User: The target is the hydrogenase maturation factor HypA from Bacillales, and the binder is an 84-residue minibinder. Where do they meet?

Target sequence: MHELALMGDILSLVRRDARKRNFSTIERIEVVVGELSNVLPGALDMAFEIYKRRGEEMLDPEAELVIVREEARARCTVCGREYAPERLIALCPHCNMPSGMIVSGETFCVRSYEGR

Starting binder: GAVLEVTVPKDPNLTPREVMQRIKAALLEKAGVDAMNALGDRDPGGKRSDYAFKLPDDADEDAVEAVADRLKDRFPGLEYEIEN

The predicted pose of the binder on its target:
């Protein structure tokens, strides 16, 4: 599963940073998932639960994954209007031209974590 | 990237997470830094909380220091260090 591998990468990144700060346990991870990131939040959540059941190193059995959704927004390079793209095709609804530039919604990253 | 390490006395009116969010907001608003952050409580009976803000590679460290200095007014007893 794509999201299982992505969650593994997240946990490796957080564990590495937490060790540098002498944390022994991770209790909460906050991840930003954009509408255009090709990451399914439900699948990512399921992946997190799989790692918890496996007893993943440093991960508290009651640890929390918080997914923050990032709205997809585009701006037309011709008229300057900002809009919500219907698909990955950045078609401006005002100009009816393929003139849109994505301005948000592509993010996939760890925003924060908490531990002890 | 550089890391802004912050230590703040615990406040009975604010949770450590609320403090973290205020510092993160100030970094974004005033220094343009969207930092990855960590909150530690390695001493639960202690009087201070530890925060770390991992800065983007292109962060303006002078702007970050200016924000941190200003935060001392809002959080008396705040101490900080930028670690490379």
């Amino acid at each position: 599963m794509h999201e299982l591998a992505l969650m593994g990468d997240i946990l490796s990144l957080v564990r590495r940073d937490a060790r540098k700060r002498n944390f022994s346990t991770i209790e909460r991870i906050e991840v930003v998932v954009g509408e255009l990131s090709n990451v399914l939040p439900g699948a990512l959540d399921m992946a997190f639960e799989i790692y918890k059941r496996r007893g993943e190193e440093m991960l508290d059995p009651e640890a929390e994954l918080v997914i923050v959704r990032e709205e997809a927004r585009a701006r037309c390079t011709v008229c300057g209007r900002e809009y919500a793209p219907e698909r990955l095709i950045a078609l401006c609804p005002h100009c009816n031209m393929p003139s849109g530039m994505i301005v948000s919604g592509e993010t996939f990253c760890v925003r924060s974590y908490e531990g002890r | 990237g550089a890391v802004l390490e912050v230590t703040v006395p615990k406040d009975p009116n604010l949770t450590p997470r609320e403090v973290m969010q205020r510092i993160k907001a100030a970094l974004l608003e005033k220094a343009g830094v969207d930092a990855m952050n960590a909150l530690g409580d390695r001493d639960p009976g202690g009087k201070r909380s530890d925060y770390a803000f991992k800065l983007p590679d292109d962060a303006d460290e002078d702007a970050v220091e200016a924000v941190a200095d200003r935060l001392k007014d809002r959080f008396p007893g705040l101490e900080y260090e930028i670690e490379n």

Expert: The site is a target strand running from Val110 to Arg116, together with a neighbouring helix and loop that carry Arg21 and Phe23. The binder's second strand pairs with that target strand through backbone hydrogen bonds. All structures and outcomes here are computed predictions, with no experiment to confirm them.

User: What happens with Glu5Lys, in the binder's first strand?

Expert: It ranks worse than the start. Glu5 forms a salt bridge with target Arg21, whereas the lysine variant cannot be placed reliably. Putting a positive charge beside that arginine probably turns attraction into repulsion.

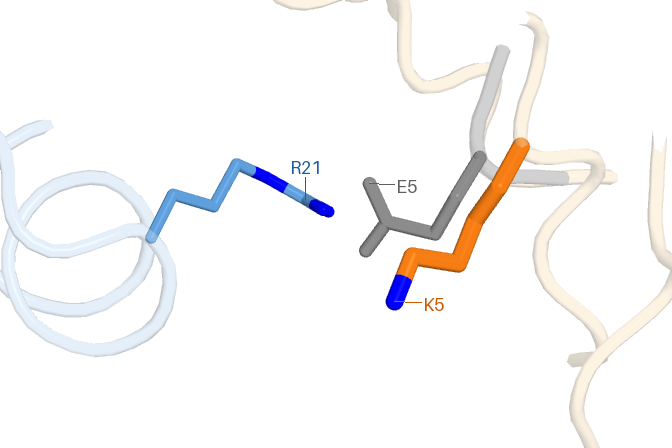
Glu5Lys near target Arg21, with the old side chain gray, the new one orange and target residues blue. These views use one predicted model apiece and draw its polar contacts as dashes; the description keeps to bonds found in a majority of the models.

User: What about Met36Val with Asn37Ile, in the second strand?

Expert: The pair is predicted to be strongly deleterious. Met36 rests against target Val110 and Tyr113, while Asn37 touches Ser112 and pairs its backbone with Arg111 and Tyr113. The variant has no dependable binding mode, and neither swap can be blamed separately.

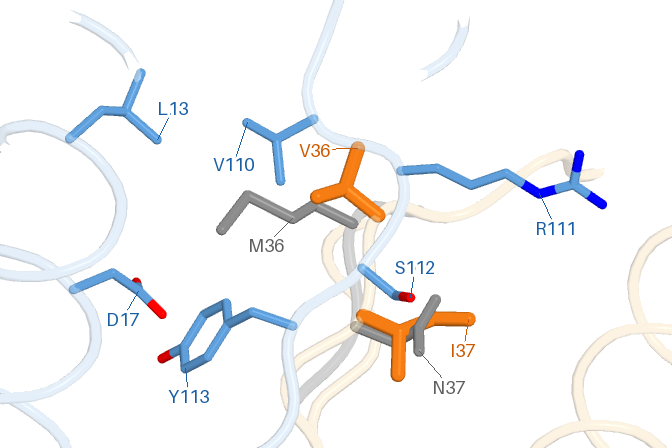
Met36Val and Asn37Ile, with target Val110, Ser112 and Tyr113.

User: And Asn37Glu alone?

Expert: Predicted affinity decreases sharply. Glutamate could in principle keep the backbone bonds to target Arg111 and Tyr113, yet the binder's placement becomes uncertain. The contacts do not reveal why.

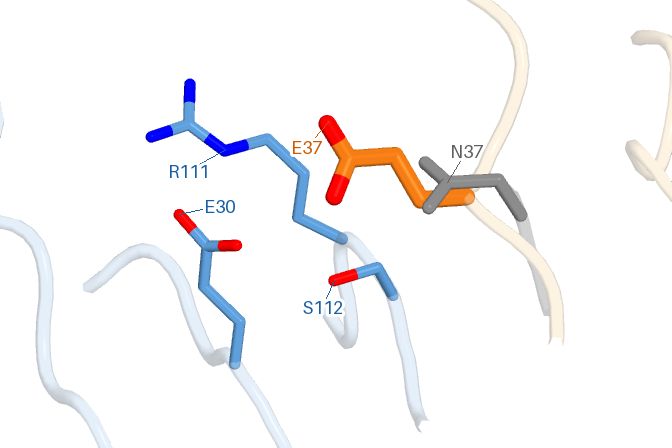
Asn37Glu overlaid on the earlier pose, with target Glu30, Arg111 and Ser112.

User: How does Lys24Trp fare, in the binder's first helix?

Expert: It ranks far worse. Lys24 only grazes target Arg111, and no convincing complex emerges with tryptophan. The bulky ring may be hard to fit there.

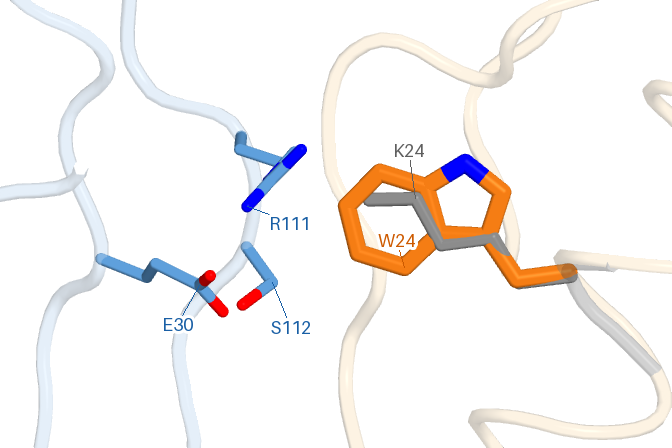
Lys24Trp overlaid on the earlier pose, with target Glu30, Arg111 and Ser112.

User: What does Ala38Val do in the second strand?

Expert: Predicted affinity decreases. Valine keeps alanine's contact with target Tyr113, but binder Ala52 loses its contact with target Arg21. The larger, branched side chain may disturb the packing nearby.

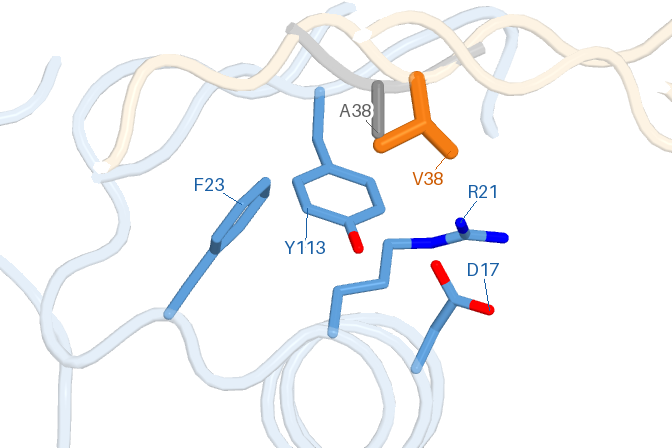
Ala38Val, with target Asp17, Arg21, Phe23 and Tyr113.

User: And Asn37Ile with Gly40Asp, on the same strand?

Expert: This step ranks far better and becomes the best design so far, so both swaps carry forward. Ile37 retains the backbone bonds to target Arg111 and Tyr113 and the contact with Ser112. Gly40 only brushes target Phe23 and Gly115, whereas Asp40 settles against Phe23.

Elsewhere, binder Met20 gains contact with target Ser112, and binder Asp41 approaches the similarly charged target Glu27. Binder Arg42 trades its packing against target Asn22 for a hydrogen bond to that residue's backbone. Isoleucine favors strands and replacing glycine limits flexibility, so the pairing strand may be steadier, though neither swap earns the credit alone.

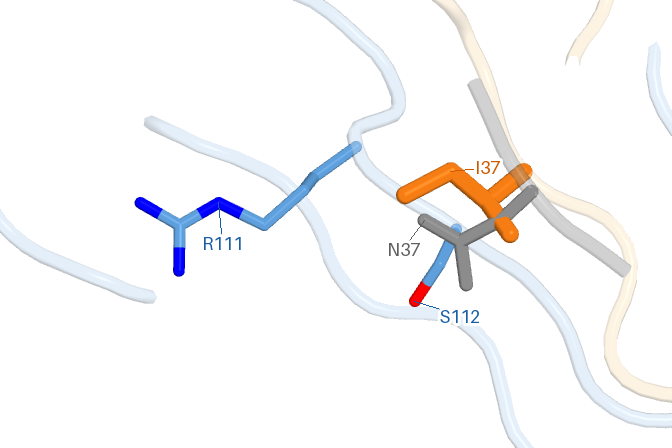
Asn37Ile, with target Arg111 and Ser112.

User: From that design, what about Ala38Tyr with Leu39Lys?

Expert: Together they are predicted to be strongly deleterious. Ala38 touches target Tyr113, while Leu39 lies against Glu114 and bonds to the backbone of Tyr113 and Gly115. The variant lacks a trustworthy pose. Crowding at binder position 38 would fit the valine result, but the lysine may also contribute.

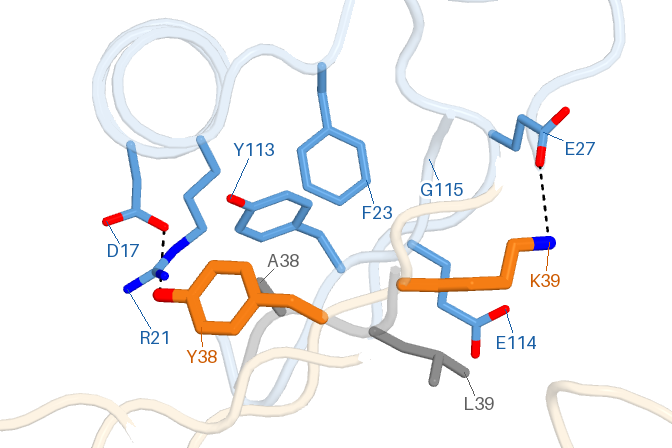
Ala38Tyr and Leu39Lys, with target Arg21, Tyr113, Glu114 and Gly115.

User: What follows from Arg17Tyr, in the first helix?

Expert: Predicted affinity decreases greatly. Arg17 forms a salt bridge with target Glu114 and leans on Arg28 despite their like charges. With tyrosine the binder shifts, and the new side chain touches and hydrogen-bonds to target Thr107. The lost bridge may help hold the original position.

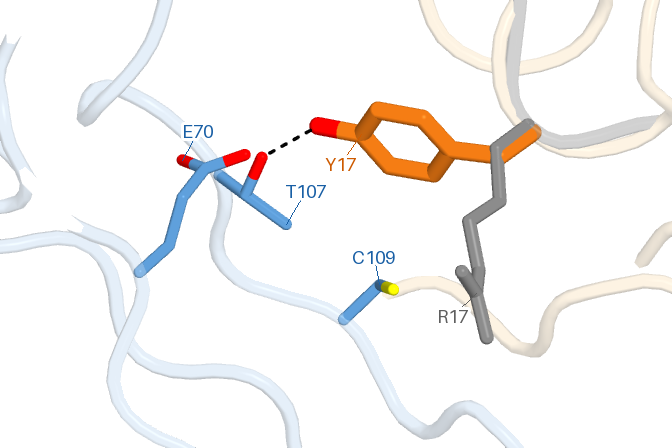
Arg17Tyr, with the old binder overlaid on the new pose beside target Glu70, Thr107 and Cys109.

User: And Ile37Arg?

Expert: It ranks far worse than the best design so far. Where Ile37 pairs with the target strand, arginine only skims Arg111, Ser112 and Tyr113, and binder Arg42 also loses target Phe23. Repulsion from target Arg111 is possible, but glutamate also fares poorly here, so positive charge is unlikely to be the whole explanation.

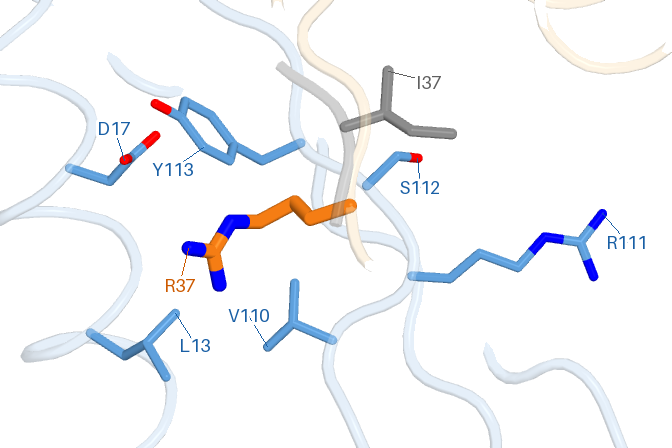
Ile37Arg, with target Arg111, Ser112 and Tyr113.

User: What about Asp41Glu, in the loop after the second strand?

Expert: The swap is predicted to be neutral and is not kept. Both residues make a backbone hydrogen bond with target Gly115. The acidic side chain exchanges one negative target neighbour, Glu27, for another, Glu114, which plausibly leaves the balance unchanged.

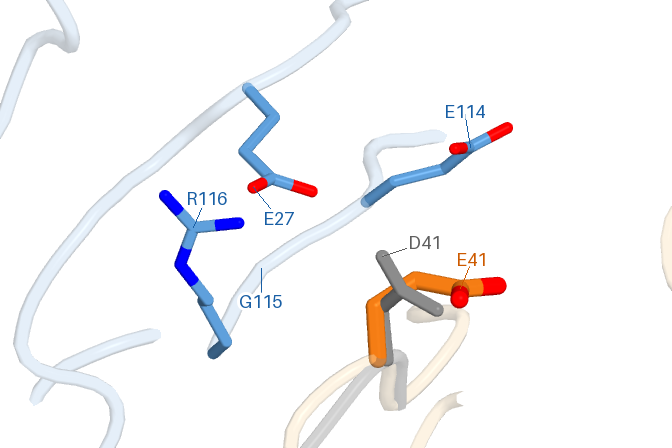
Asp41Glu, with target Glu27, Glu114, Gly115 and Arg116.

User: How does Ile37Gln compare?

Expert: Predicted affinity decreases steeply. Isoleucine's pairing with target Arg111 and Tyr113 gives way to an unresolved placement. Glutamine is uncharged, so taken with glutamate and arginine it suggests that long polar side chains suit this position poorly.

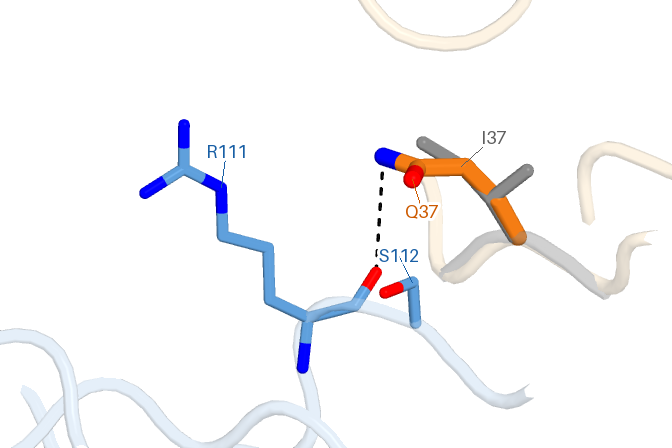
Ile37Gln, with target Arg111 and Ser112.

User: And Gln21Asp with Leu39Glu?

Expert: This step ranks far worse. Gln21, in the first helix, has only glancing contact with target Glu30 and Arg111, while Leu39 lies against Glu114. No reliable complex is predicted for the pair. Either new acid could be repelled by a target glutamate, but their effects cannot be separated.

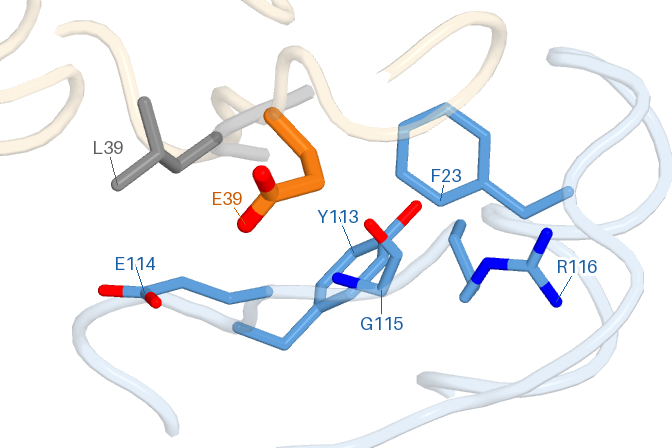
Leu39Glu, with target Tyr113, Glu114 and Gly115.

User: What does Met36Leu do?

Expert: It is predicted to be strongly deleterious. In the best design so far, Met36 reaches Leu13 and Asp17 on the target helix as well as Val110 on the strand. Leucine keeps only Val110. Both are hydrophobic, so methionine's longer, unbranched reach seems to matter.

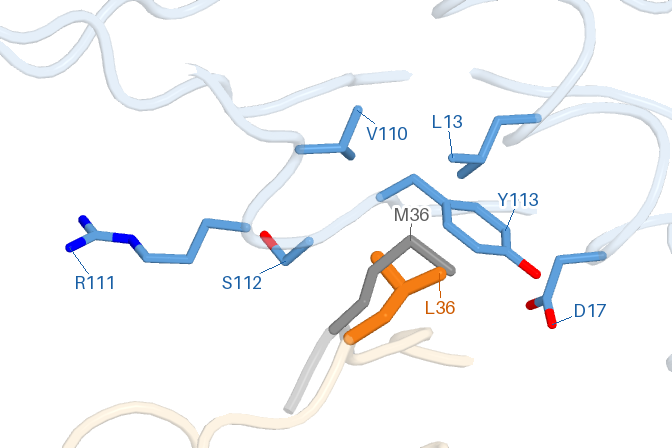
Met36Leu, with target Leu13, Asp17 and Val110.

User: And Arg17Lys?

Expert: It ranks far worse. The binder moves, and lysine forms a salt bridge with target Glu70 and touches Thr107, in place of arginine's contacts with Glu114 and Arg28. Since tyrosine also shifts the pose, arginine's broad, flat guanidinium group may supply something that charge alone does not.

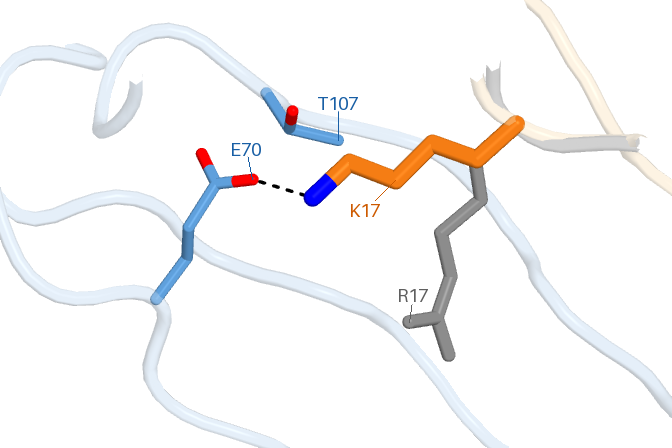
Arg17Lys, with the old binder overlaid on the new pose beside target Glu70 and Thr107.

User: What about Asp41Glu with Arg42Leu?

Expert: Predicted affinity decreases by a wide margin. Asp41 bonds to the backbone of target Gly115, while Arg42 hydrogen-bonds to the backbone of target Arg21 and Asn22 and rests on Phe23 and Arg116. The variant's position is uncertain. Because Asp41Glu alone is neutral, the likely cause is leucine, whose side chain cannot donate hydrogen bonds.

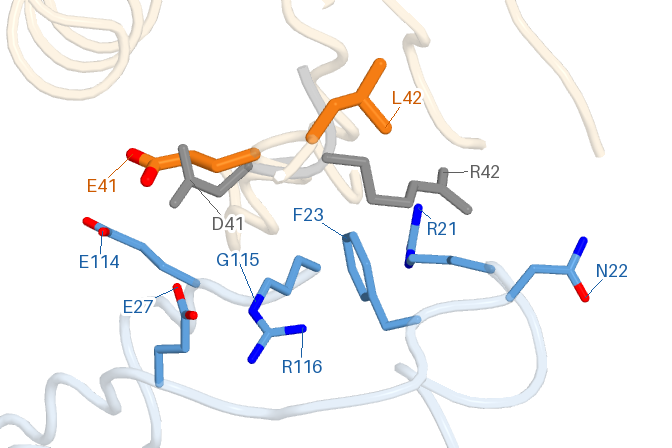
Asp41Glu and Arg42Leu, with target Arg21, Asn22, Phe23 and Gly115.

User: How does Val3Asp fare, in the first strand?

Expert: It is predicted to be beneficial and is carried forward into the best design so far. Val3 scarcely reaches target Arg21, whereas aspartate forms salt bridges with Lys20 and Arg21. Its negative charge appears to complement this positive patch of the target helix.

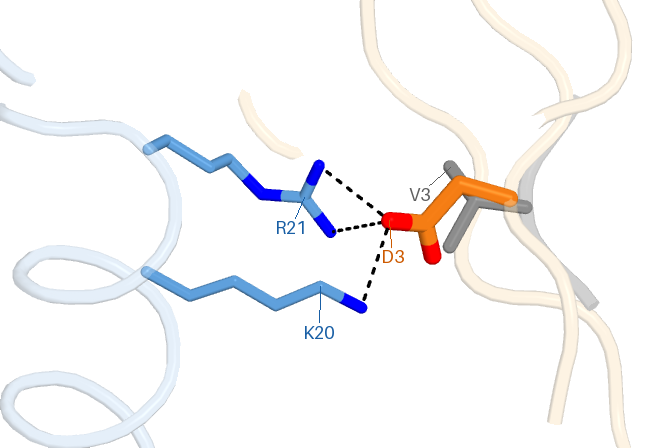
Val3Asp, with target Lys20 and Arg21.

User: And Leu39Met?

Expert: It ranks about the same, so leucine stays. Methionine preserves the backbone bonds to target Tyr113 and Gly115 and the contact with Glu114, suggesting that either hydrophobic side chain serves.

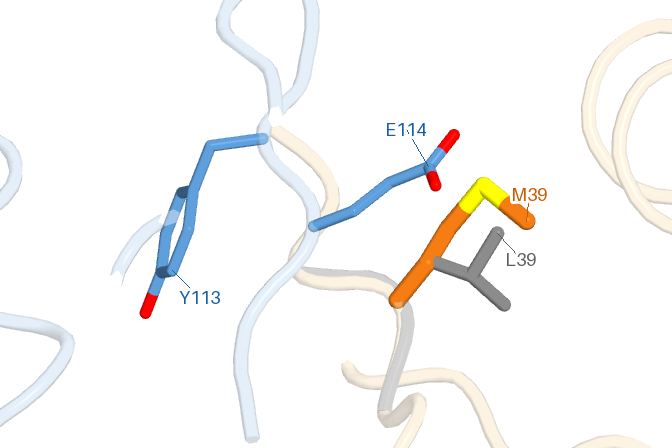
Leu39Met, with target Tyr113 and Glu114.

User: What about Ala38Trp?

Expert: It is predicted to be strongly deleterious. Ala38 sits against target Arg21 and Tyr113, and with tryptophan no credible pose is found. As with valine, the likely problem is lack of room.

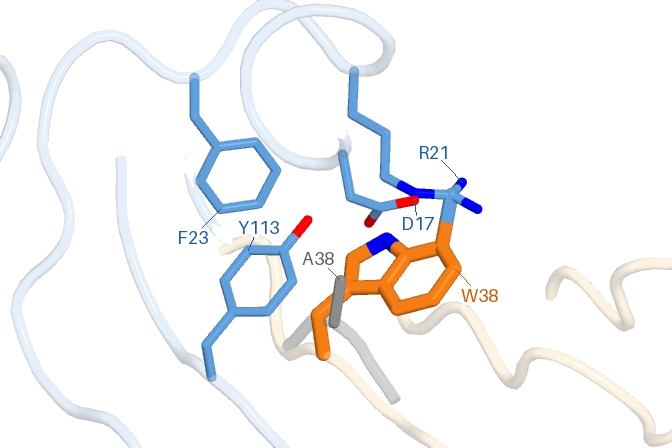
Ala38Trp, with target Asp17, Arg21, Phe23 and Tyr113.

User: Which design ranks best overall?

Expert: The one carrying Val3Asp, Asn37Ile and Gly40Asp. It ranks far better than the start, and its interface is predicted with confidence.

Final binder: GADLEVTVPKDPNLTPREVMQRIKAALLEKAGVDAMIALDDRDPGGKRSDYAFKLPDDADEDAVEAVADRLKDRFPGLEYEIEN

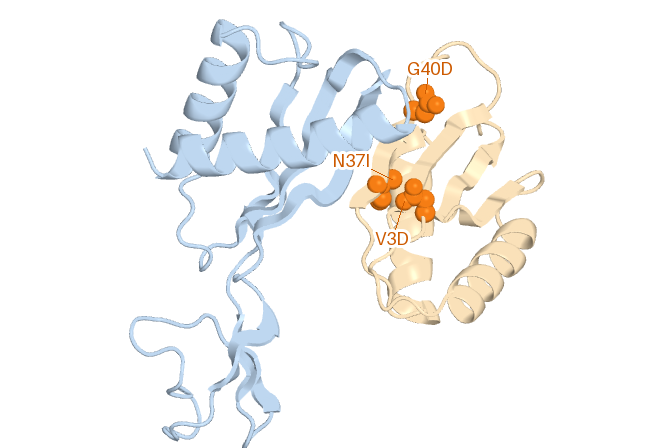
The final complex, with the target pale blue, the binder pale orange and side chains that differ from the start as orange spheres.

User: What does this target want from a binder?

Expert: The predictions favor a binder strand that pairs with the backbone of target Arg111, Tyr113 and Gly115. Along it they prefer methionine's reach at 36, a small alanine at 38, and leucine or methionine at 39, with Ile37 and Asp40 supported as a pair. Either acidic residue serves at 41.

Around that strand, they favor binder Arg17 against target Glu114, binder Arg42 against the target's Asn22 and Phe23 loop, and acids at binder positions 3 and 5 facing the target's Lys20 and Arg21 patch. They disfavor long polar side chains at 37, added bulk at 38, tryptophan at 24, lysine at 5, and replacement of either arginine. Even conservative swaps such as Met36Leu and Arg17Lys greatly decrease predicted affinity.